# Side chains at a minibinder interface with a DinB superfamily protein

The target is a DinB superfamily protein from Spirosomataceae.

Target sequence: MRILEELERTSNEALKYFELPESEMSKNYGPEKWNIKQILVHLADAEAVLLERIKRTISEENPTVIGFDQDLWEEKLSYNTLPLELSKEIFVANRKSISFLAKEFYQKEGNRINTHNIVGVKTLKDEFDKVIWHSEGHLDQIKIALKS

Starting minibinder sequence: MAKRYLSFAEVKAALERGGAQEVLDLIADLTITSEVVEEYRDYFRDSPNPQAKEFLRLIAEKLEELRR

The predicted pose of the binder on its target:
Amino acid sequence: MRILEELERTSNEALKYFELPESEMSKNYGPEKWNIKQILVHLADAEAVLLERIKRTISEENPTVIGFDQDLWEEKLSYNTLPLELSKEIFVANRKSISFLAKEFYQKEGNRINTHNIVGVKTLKDEFDKVIWHSEGHLDQIKIALKS
Amino acid sequence: MAKRYLSFAEVKAALERGGAQEVLDLIADLTITSEVVEEYRDYFRDSPNPQAKEFLRLIAEKLEELRR
């Protein structure tokens, strides 16, 4: 299935960046933009949010899923002070769970819905697809930062 | 200040009423988060409506201004 290939591809790329030398972590993808460490910690936290949304959408009838303000999370949790190795463990564990659930549920339950508290109705397939395009967007930011 | 965001359905209805400018007028002064912009981008990416495409261009510009 294409979804499983995309989940593996984006996971493998993220893992390469989690293992970059500490000297790379302060590079950012533009003036006043996030640095690589902030992006990696965000990838881990977003993965956990997406896993929870996926589990609720499989298990509950039209659950409400909650948007989050990623800039406030970065600020209030002080992402640059967090242990990156912990974020790597969070990312890996959650991506493995998402991949297992996609194998089981993406095709046969893909039309189950949730309601995002801001934008409205989404499907289970939409949530799985978001894992890919959201991580791709942030992986592209890391690539830009590495060229700085 | 209280923040107000529009659902996909509200954006779609506003686009049909008055195009991209109608949506921008409804969300004037809102702080737009990158998650919300990404959700709109994904939802409307295959829309044949020229006003949806214009909306995505304009809100992407607004997001870039906020992230600078």

All structures and binding outcomes described here came from computation, and none was measured.

## Helix 3 and the target's polar side chains

The first variant, Ser34His, was predicted to boost binding greatly. The starting design had no reliable modelled placement on the target. With histidine in its third helix, the binder took up a defined position, His34 resting against target Gln70 and hydrogen bonding to target Asp71. An imidazole ring offers both a flat surface and a hydrogen-bond donor, which may suit this polar pair. The variant became the template, the best design so far, on which subsequent changes were made and judged.

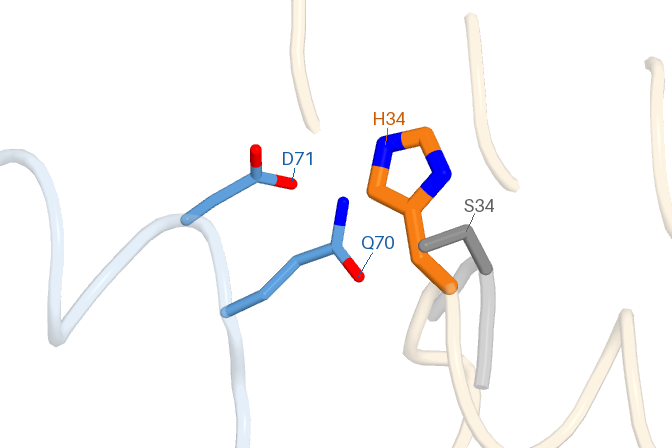
Ser34His beside target Gln70 and Asp71, with the old side chain in gray, the new one in orange and target residues in blue. Here and below, any dashes link polar atoms that lie close in one sampled model; some don't hold up in repeat predictions, and the text doesn't count them.

Glu35Asn/Glu38Tyr was predicted to diminish binding severely, and the binder lost its defined placement. In the template, Glu35 formed salt bridges with target Arg53 and Lys130, hydrogen bonded to His116 and the Phe68 backbone, and packed against Phe68. Binder Glu38, also in helix 3, lay against target Trp133. Removing the charge from position 35 was a plausible cause, but the two changes could not be separated.

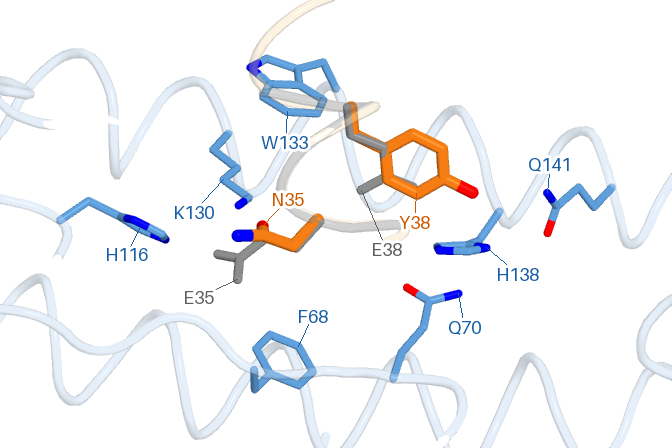
Glu35Asn/Glu38Tyr laid onto the template's pose, near target Phe68, His116, Lys130 and Trp133.

Glu35Asp alone was predicted to be strongly deleterious. Aspartate preserved the salt bridges to target Arg53 and Lys130 but lost the contacts with Phe68 and His116. Since it is a methylene shorter than glutamate, this suggested that the site required reach as well as negative charge.

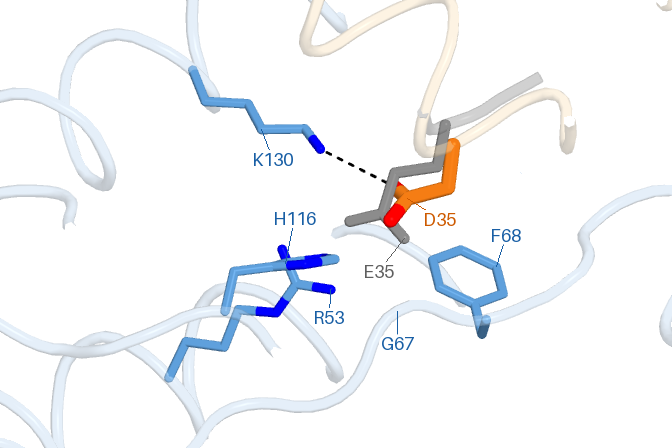
Glu35Asp among target Arg53, Phe68, His116 and Lys130.

For Glu35Ala/Glu39Lys, predicted binding fell sharply, and no dependable pose emerged. Binder Glu39, one helical turn from Glu35, had formed salt bridges with target Lys122 and Lys130 while packing against them, Val119 and Trp133. The variant removed one carboxylate and put a positive charge in place of the other, and either change could have been damaging beside these lysines.

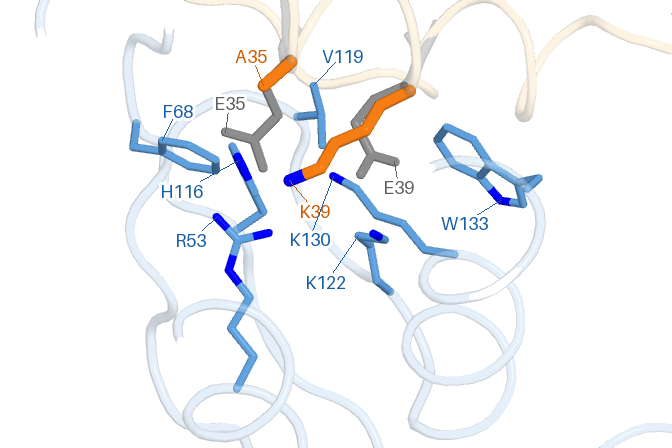
Glu35Ala/Glu39Lys laid onto the template's pose, with target Arg53, Lys122, Lys130 and Trp133.

## Around the target's loops

Val36Ala was predicted to diminish binding substantially. From helix 3, the binder's valine had packed against Ile118 and Val119, hydrophobic residues in a target loop. Alanine only grazed Ile118, and binder Thr31 lost its own contact with that residue. Trimming the branched side chain probably left this nonpolar patch poorly covered.

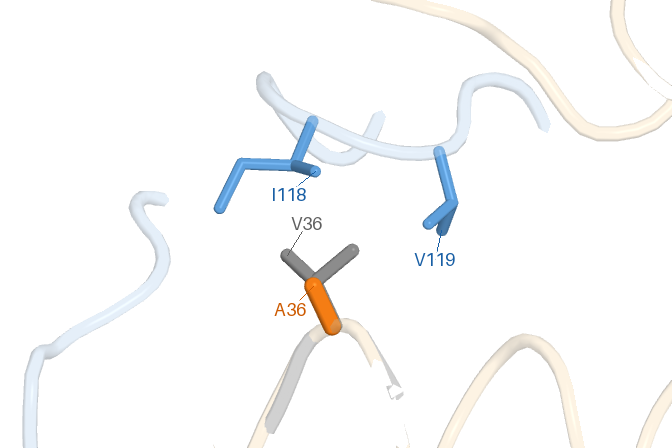
Val36Ala opposite target Ile118 and Val119.

Phe8Tyr, in the binder's first helix, was predicted to be deleterious. Both aromatic residues packed against target Val119 and made a backbone-to-backbone hydrogen bond with it, so the contacts did not explain the decline. The added hydroxyl may have been awkward to accommodate in nonpolar surroundings.

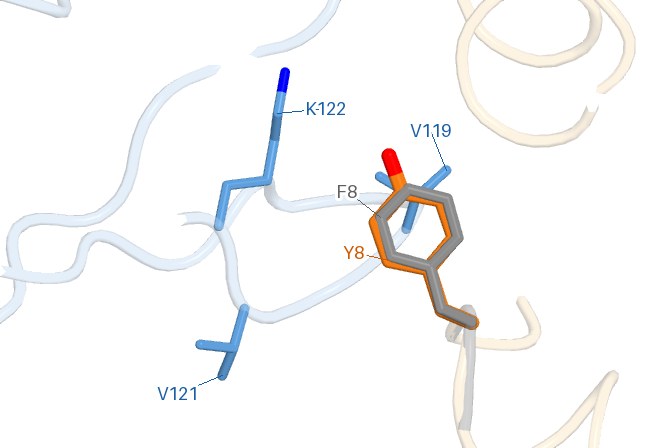
Phe8Tyr near target Val119, Val121 and Lys122.

A large loss of binding was predicted for Thr33Met, in the binder loop leading into helix 3. Threonine had packed against target Asp69, whereas methionine extended to Gly67 and Phe68 as well. Meanwhile, binder Thr31 lost contact with target Ile118. The longer side chain may have displaced the binder's loop, showing how a residue can touch more of the target without improving the design.

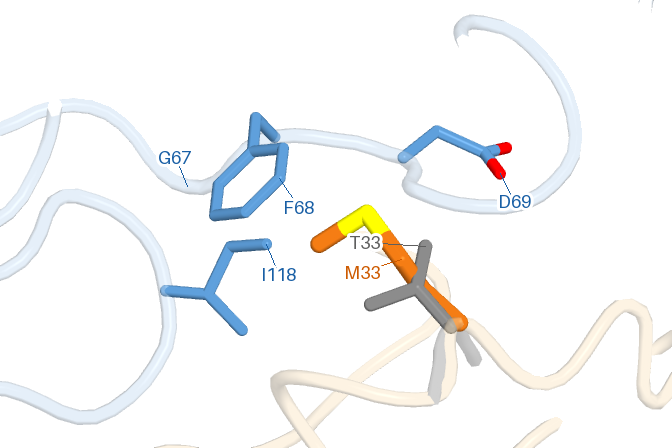
Thr33Met with target Gly67, Phe68, Asp69 and Ile118.

Thr31Leu/His34Ser was predicted to be highly deleterious. In the same binder loop, Leu31 failed to maintain threonine's contact with target Ile118. Ser34 still packed against target Gln70 and hydrogen bonded to Asp71, so those contacts alone could not account for histidine's earlier advantage. Reversing that earlier gain probably contributed, although leucine's share of the loss remained unknown.

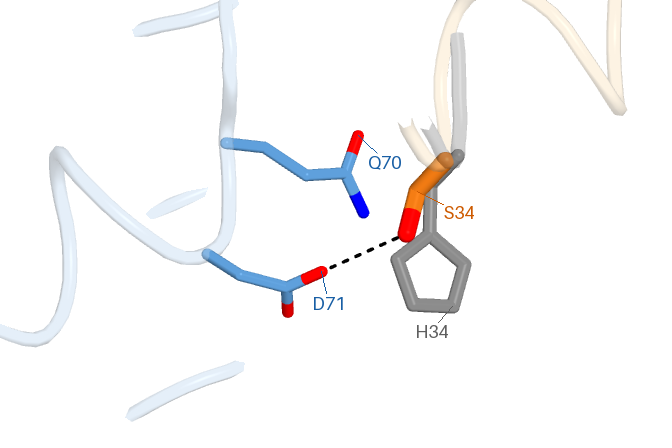
The His34Ser change beside target Gln70 and Asp71.

Thr31Ala, by itself, was predicted to boost binding. Alanine packed against target Ile118 just as threonine had, leaving no new contact to explain the gain. A small side chain without a hydroxyl may have sat more comfortably against this hydrophobic residue. Ala31 joined His34 in the template.

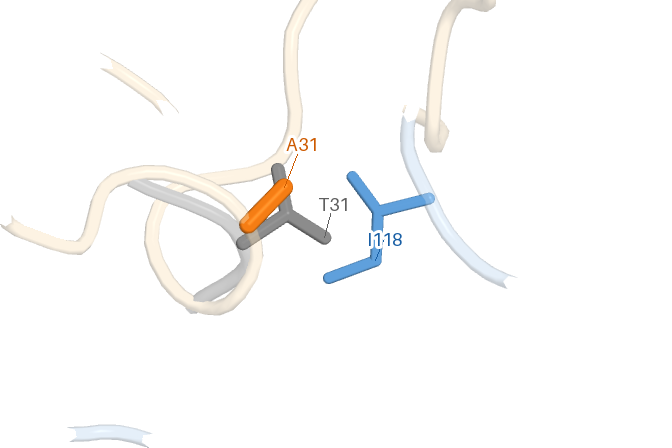
Thr31Ala next to target Ile118.

## Helix 1, the adjoining loop and helix 3

Lys12Arg was predicted to diminish binding. This position in the binder's first helix made no persistent contact with the target as either residue, and the positive charge was conserved. The interface contacts offered no explanation.

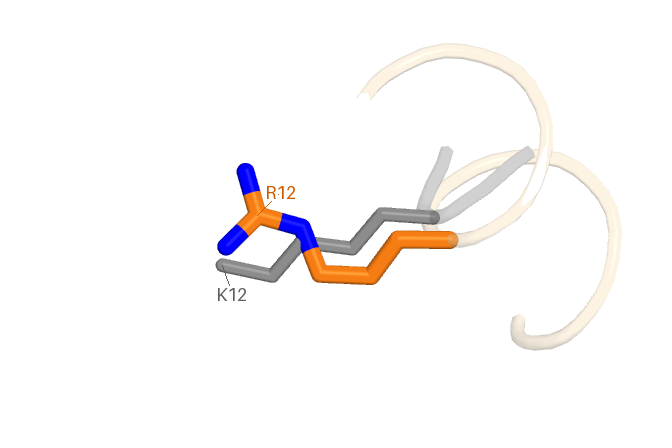
Lys12Arg, with no target residue close enough to be drawn.

The paired changes Ser7Ala/Glu39Asp were predicted to be deleterious. Ser7, in the loop before the binder's first helix, had brushed target Ile118, Val119 and Gly120, while alanine brushed only Val119. Asp39 retained the salt bridges to target Lys122 and Lys130 but lacked glutamate's packing, including that against Val119 and Trp133. Because both positions lost contacts, this variant alone could not assign responsibility.

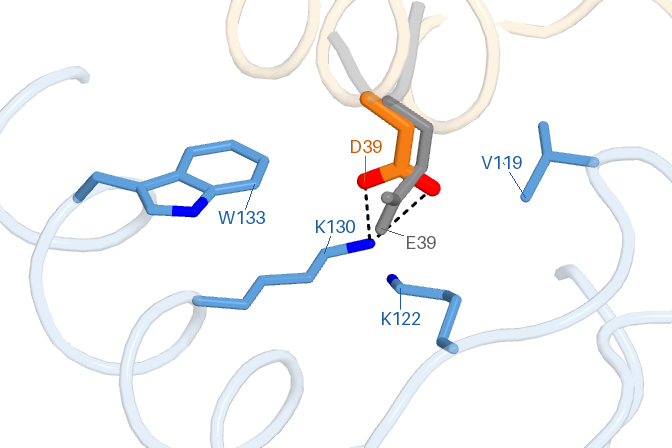
The Glu39Asp change with target Val119, Lys122, Lys130 and Trp133.

His34Lys was predicted to diminish binding drastically. Where histidine had engaged target Gln70 and Asp71, lysine left the binder without a reliable placement. A positive charge might seem a natural partner for aspartate, but it was evidently insufficient. Taken with the serine variants, the result suggested that histidine's compact ring mattered.

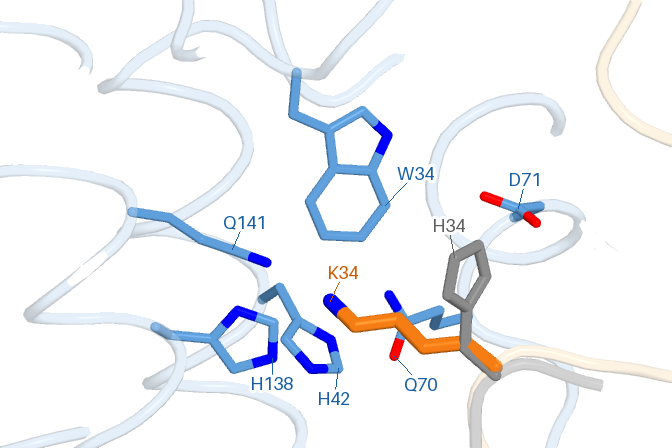
His34Lys laid onto the template's pose, near target Gln70, Asp71 and His138.

Glu39Arg was also predicted to be severely deleterious, with no settled pose. This single change replaced the carboxylate that had paired with target Lys122 and Lys130 with a bulky cation. Lost attraction and new repulsion were the likely reasons, consistent with the earlier variant containing Lys39.

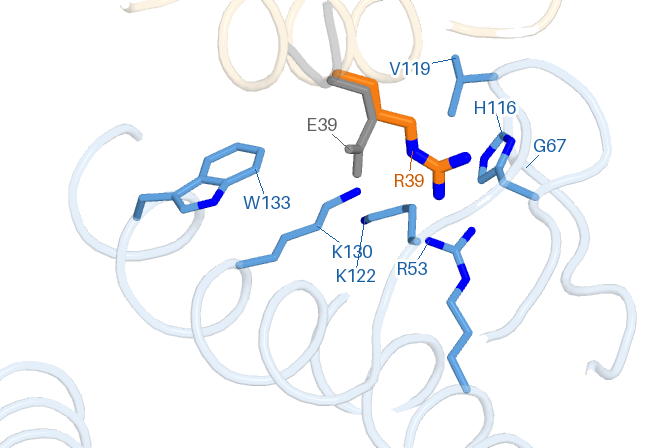
Glu39Arg laid onto the template's pose, facing target Lys122, Lys130 and Trp133.

With Leu6Phe, binding was predicted to diminish markedly. Both residues at this binder loop position made only glancing contact with target Ile118 and Val119, but their neighbours' contacts shifted. Binder Tyr5 gained packing against target Thr115 and Gly120, and binder Leu30 against target Ile118. However, binder Phe8 lost its backbone hydrogen bond to target Val119, and binder Tyr40 lost its packing there. The larger ring may have rearranged this edge of the interface, with the new contacts failing to compensate.

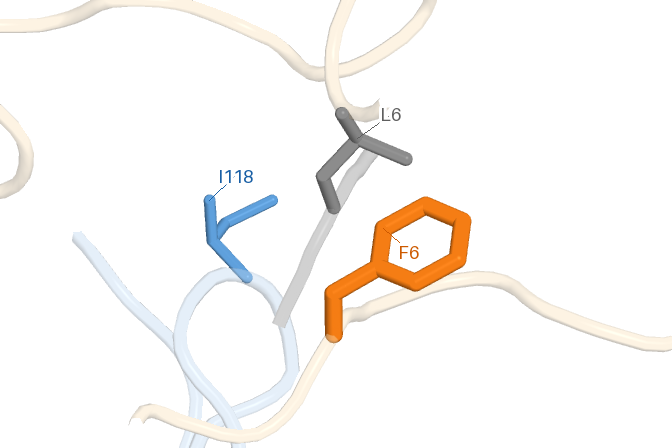
Leu6Phe near target Ile118.

Ser7Lys/Glu39Gln was predicted to be strongly deleterious, and the complex could no longer be modelled with confidence. Binder Ser7 had only skimmed the target's Ile118 to Gly120 stretch, whereas Glu39 had paired with target Lys122 and Lys130. Glutamine resembles glutamate in size but cannot form salt bridges. That fitted a need for negative charge at position 39, though Lys7 could also have contributed.

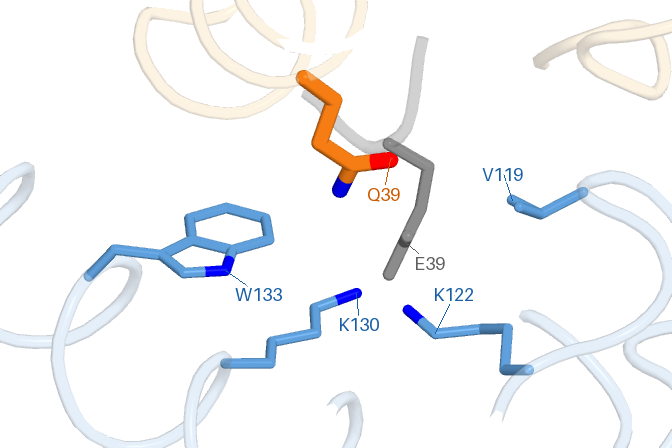
The Glu39Gln change among target Val119, Lys122, Lys130 and Trp133.

## The binder's periphery and the Val119–Lys122 surface

Leu26Lys/Leu30Asp was predicted to be beneficial. Neither binder position, 26 in helix 2 or 30 in the following loop, held a lasting contact with the target before or after. Exchanging leucines for charged residues might have favored the binder's own fold or altered longer-range electrostatics, but direct contacts did not explain the gain. Both changes entered the template, their individual contributions unresolved.

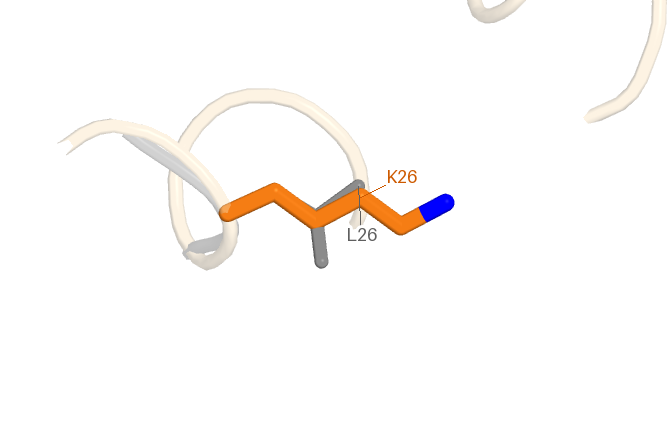
The Leu26Lys change, with no target residue near enough to be drawn.

Phe8Leu was predicted to be roughly neutral. Leucine kept the packing and backbone hydrogen bond with target Val119, while giving up the contact that phenylalanine made with target Lys122 in this template. Elsewhere, binder Glu35 gained packing against target His116, and binder Tyr40 lost contact with target Val119. An aromatic ring thus appeared dispensable at position 8, where both purely nonpolar residues fared better than tyrosine had against its template. Phe8 was retained.

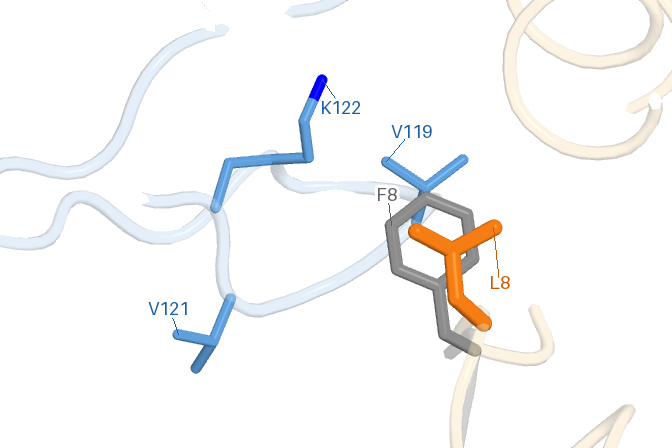
Phe8Leu with target Val119, Val121 and Lys122.

Glu39Asp on its own was predicted to leave binding essentially unchanged. Aspartate kept the salt bridges to target Lys122 and Lys130 and the packing against Val119, but no longer packed against the lysines or Trp133. Charge therefore seemed more important than length here, in contrast to position 35. This also cast suspicion on Ser7Ala in the earlier pair, although the template had changed in between. Glu39 stayed in place.

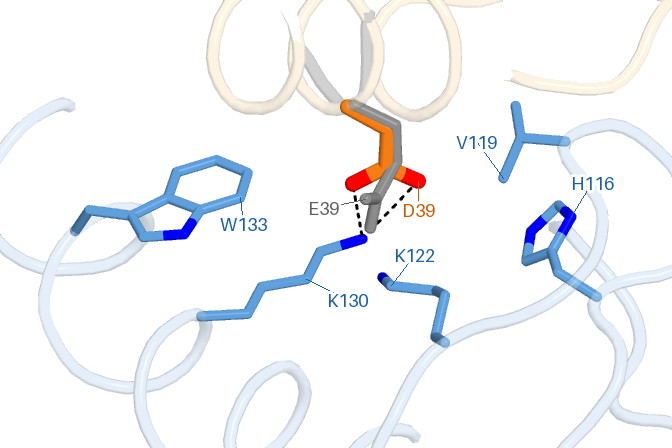
Glu39Asp near target His116, Val119, Lys122, Lys130 and Trp133.

## The assembled interface

The best design overall carried Leu26Lys/Leu30Asp/Thr31Ala/Ser34His. It had a confidently modelled interface and was predicted to bind far better than the starting design.

Final minibinder sequence: MAKRYLSFAEVKAALERGGAQEVLDKIADDAITHEVVEEYRDYFRDSPNPQAKEFLRLIAEKLEELRR

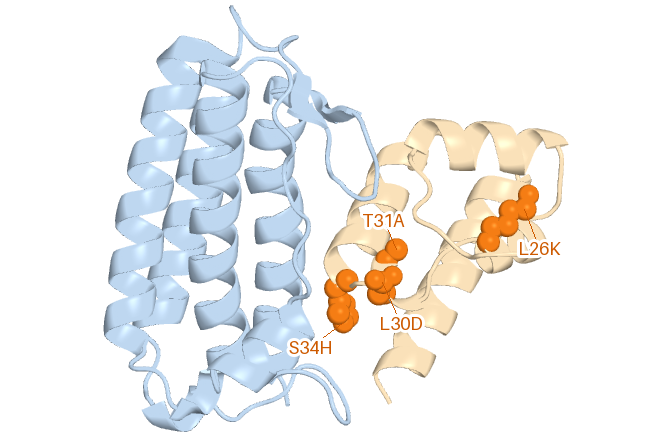
The whole final complex, with the target in pale blue, the binder in pale orange and side chains that differ from the start as orange spheres.

Helix 3 carried much of this interface, and the predictions favored acidic residues where it faced the target's basic side chains. Binder position 35 called for glutamate, long enough to reach target Phe68 and His116 while pairing with Arg53 and Lys130. Position 39 accepted either glutamate or aspartate opposite target Lys122 and Lys130. At position 34, histidine was preferred over serine and lysine against target Gln70 and Asp71.

Around target Ile118 and Val119, the predictions favored nonpolar side chains of suitable size: valine at binder position 36, and phenylalanine or leucine at position 8, with its backbone hydrogen bond intact. Alanine was preferred at position 31, although its contact with Ile118 was not among those defining the final interface. Binder Tyr5 and Tyr40 added packing on this patch. Further out, binder Glu38 and Asp42 lay against target Trp133, binder Glu64 paired with target Lys33, and binder Arg67 paired with target Asp69 and Asp71. None of these supporting positions was varied alone.

The predictions argued against shortening binder Glu35 or Val36, placing a positive charge at 34 or 39, adding a hydroxyl to Phe8, or introducing bulkier residues at loop positions 6 and 33. Away from the target, they favored keeping Lys12 and adopting Lys26 with Asp30. Above all, they favored acidic side chains with the reach to meet the target's charged and polar groups, flanked by close nonpolar packing on its Ile118–Val119 loop.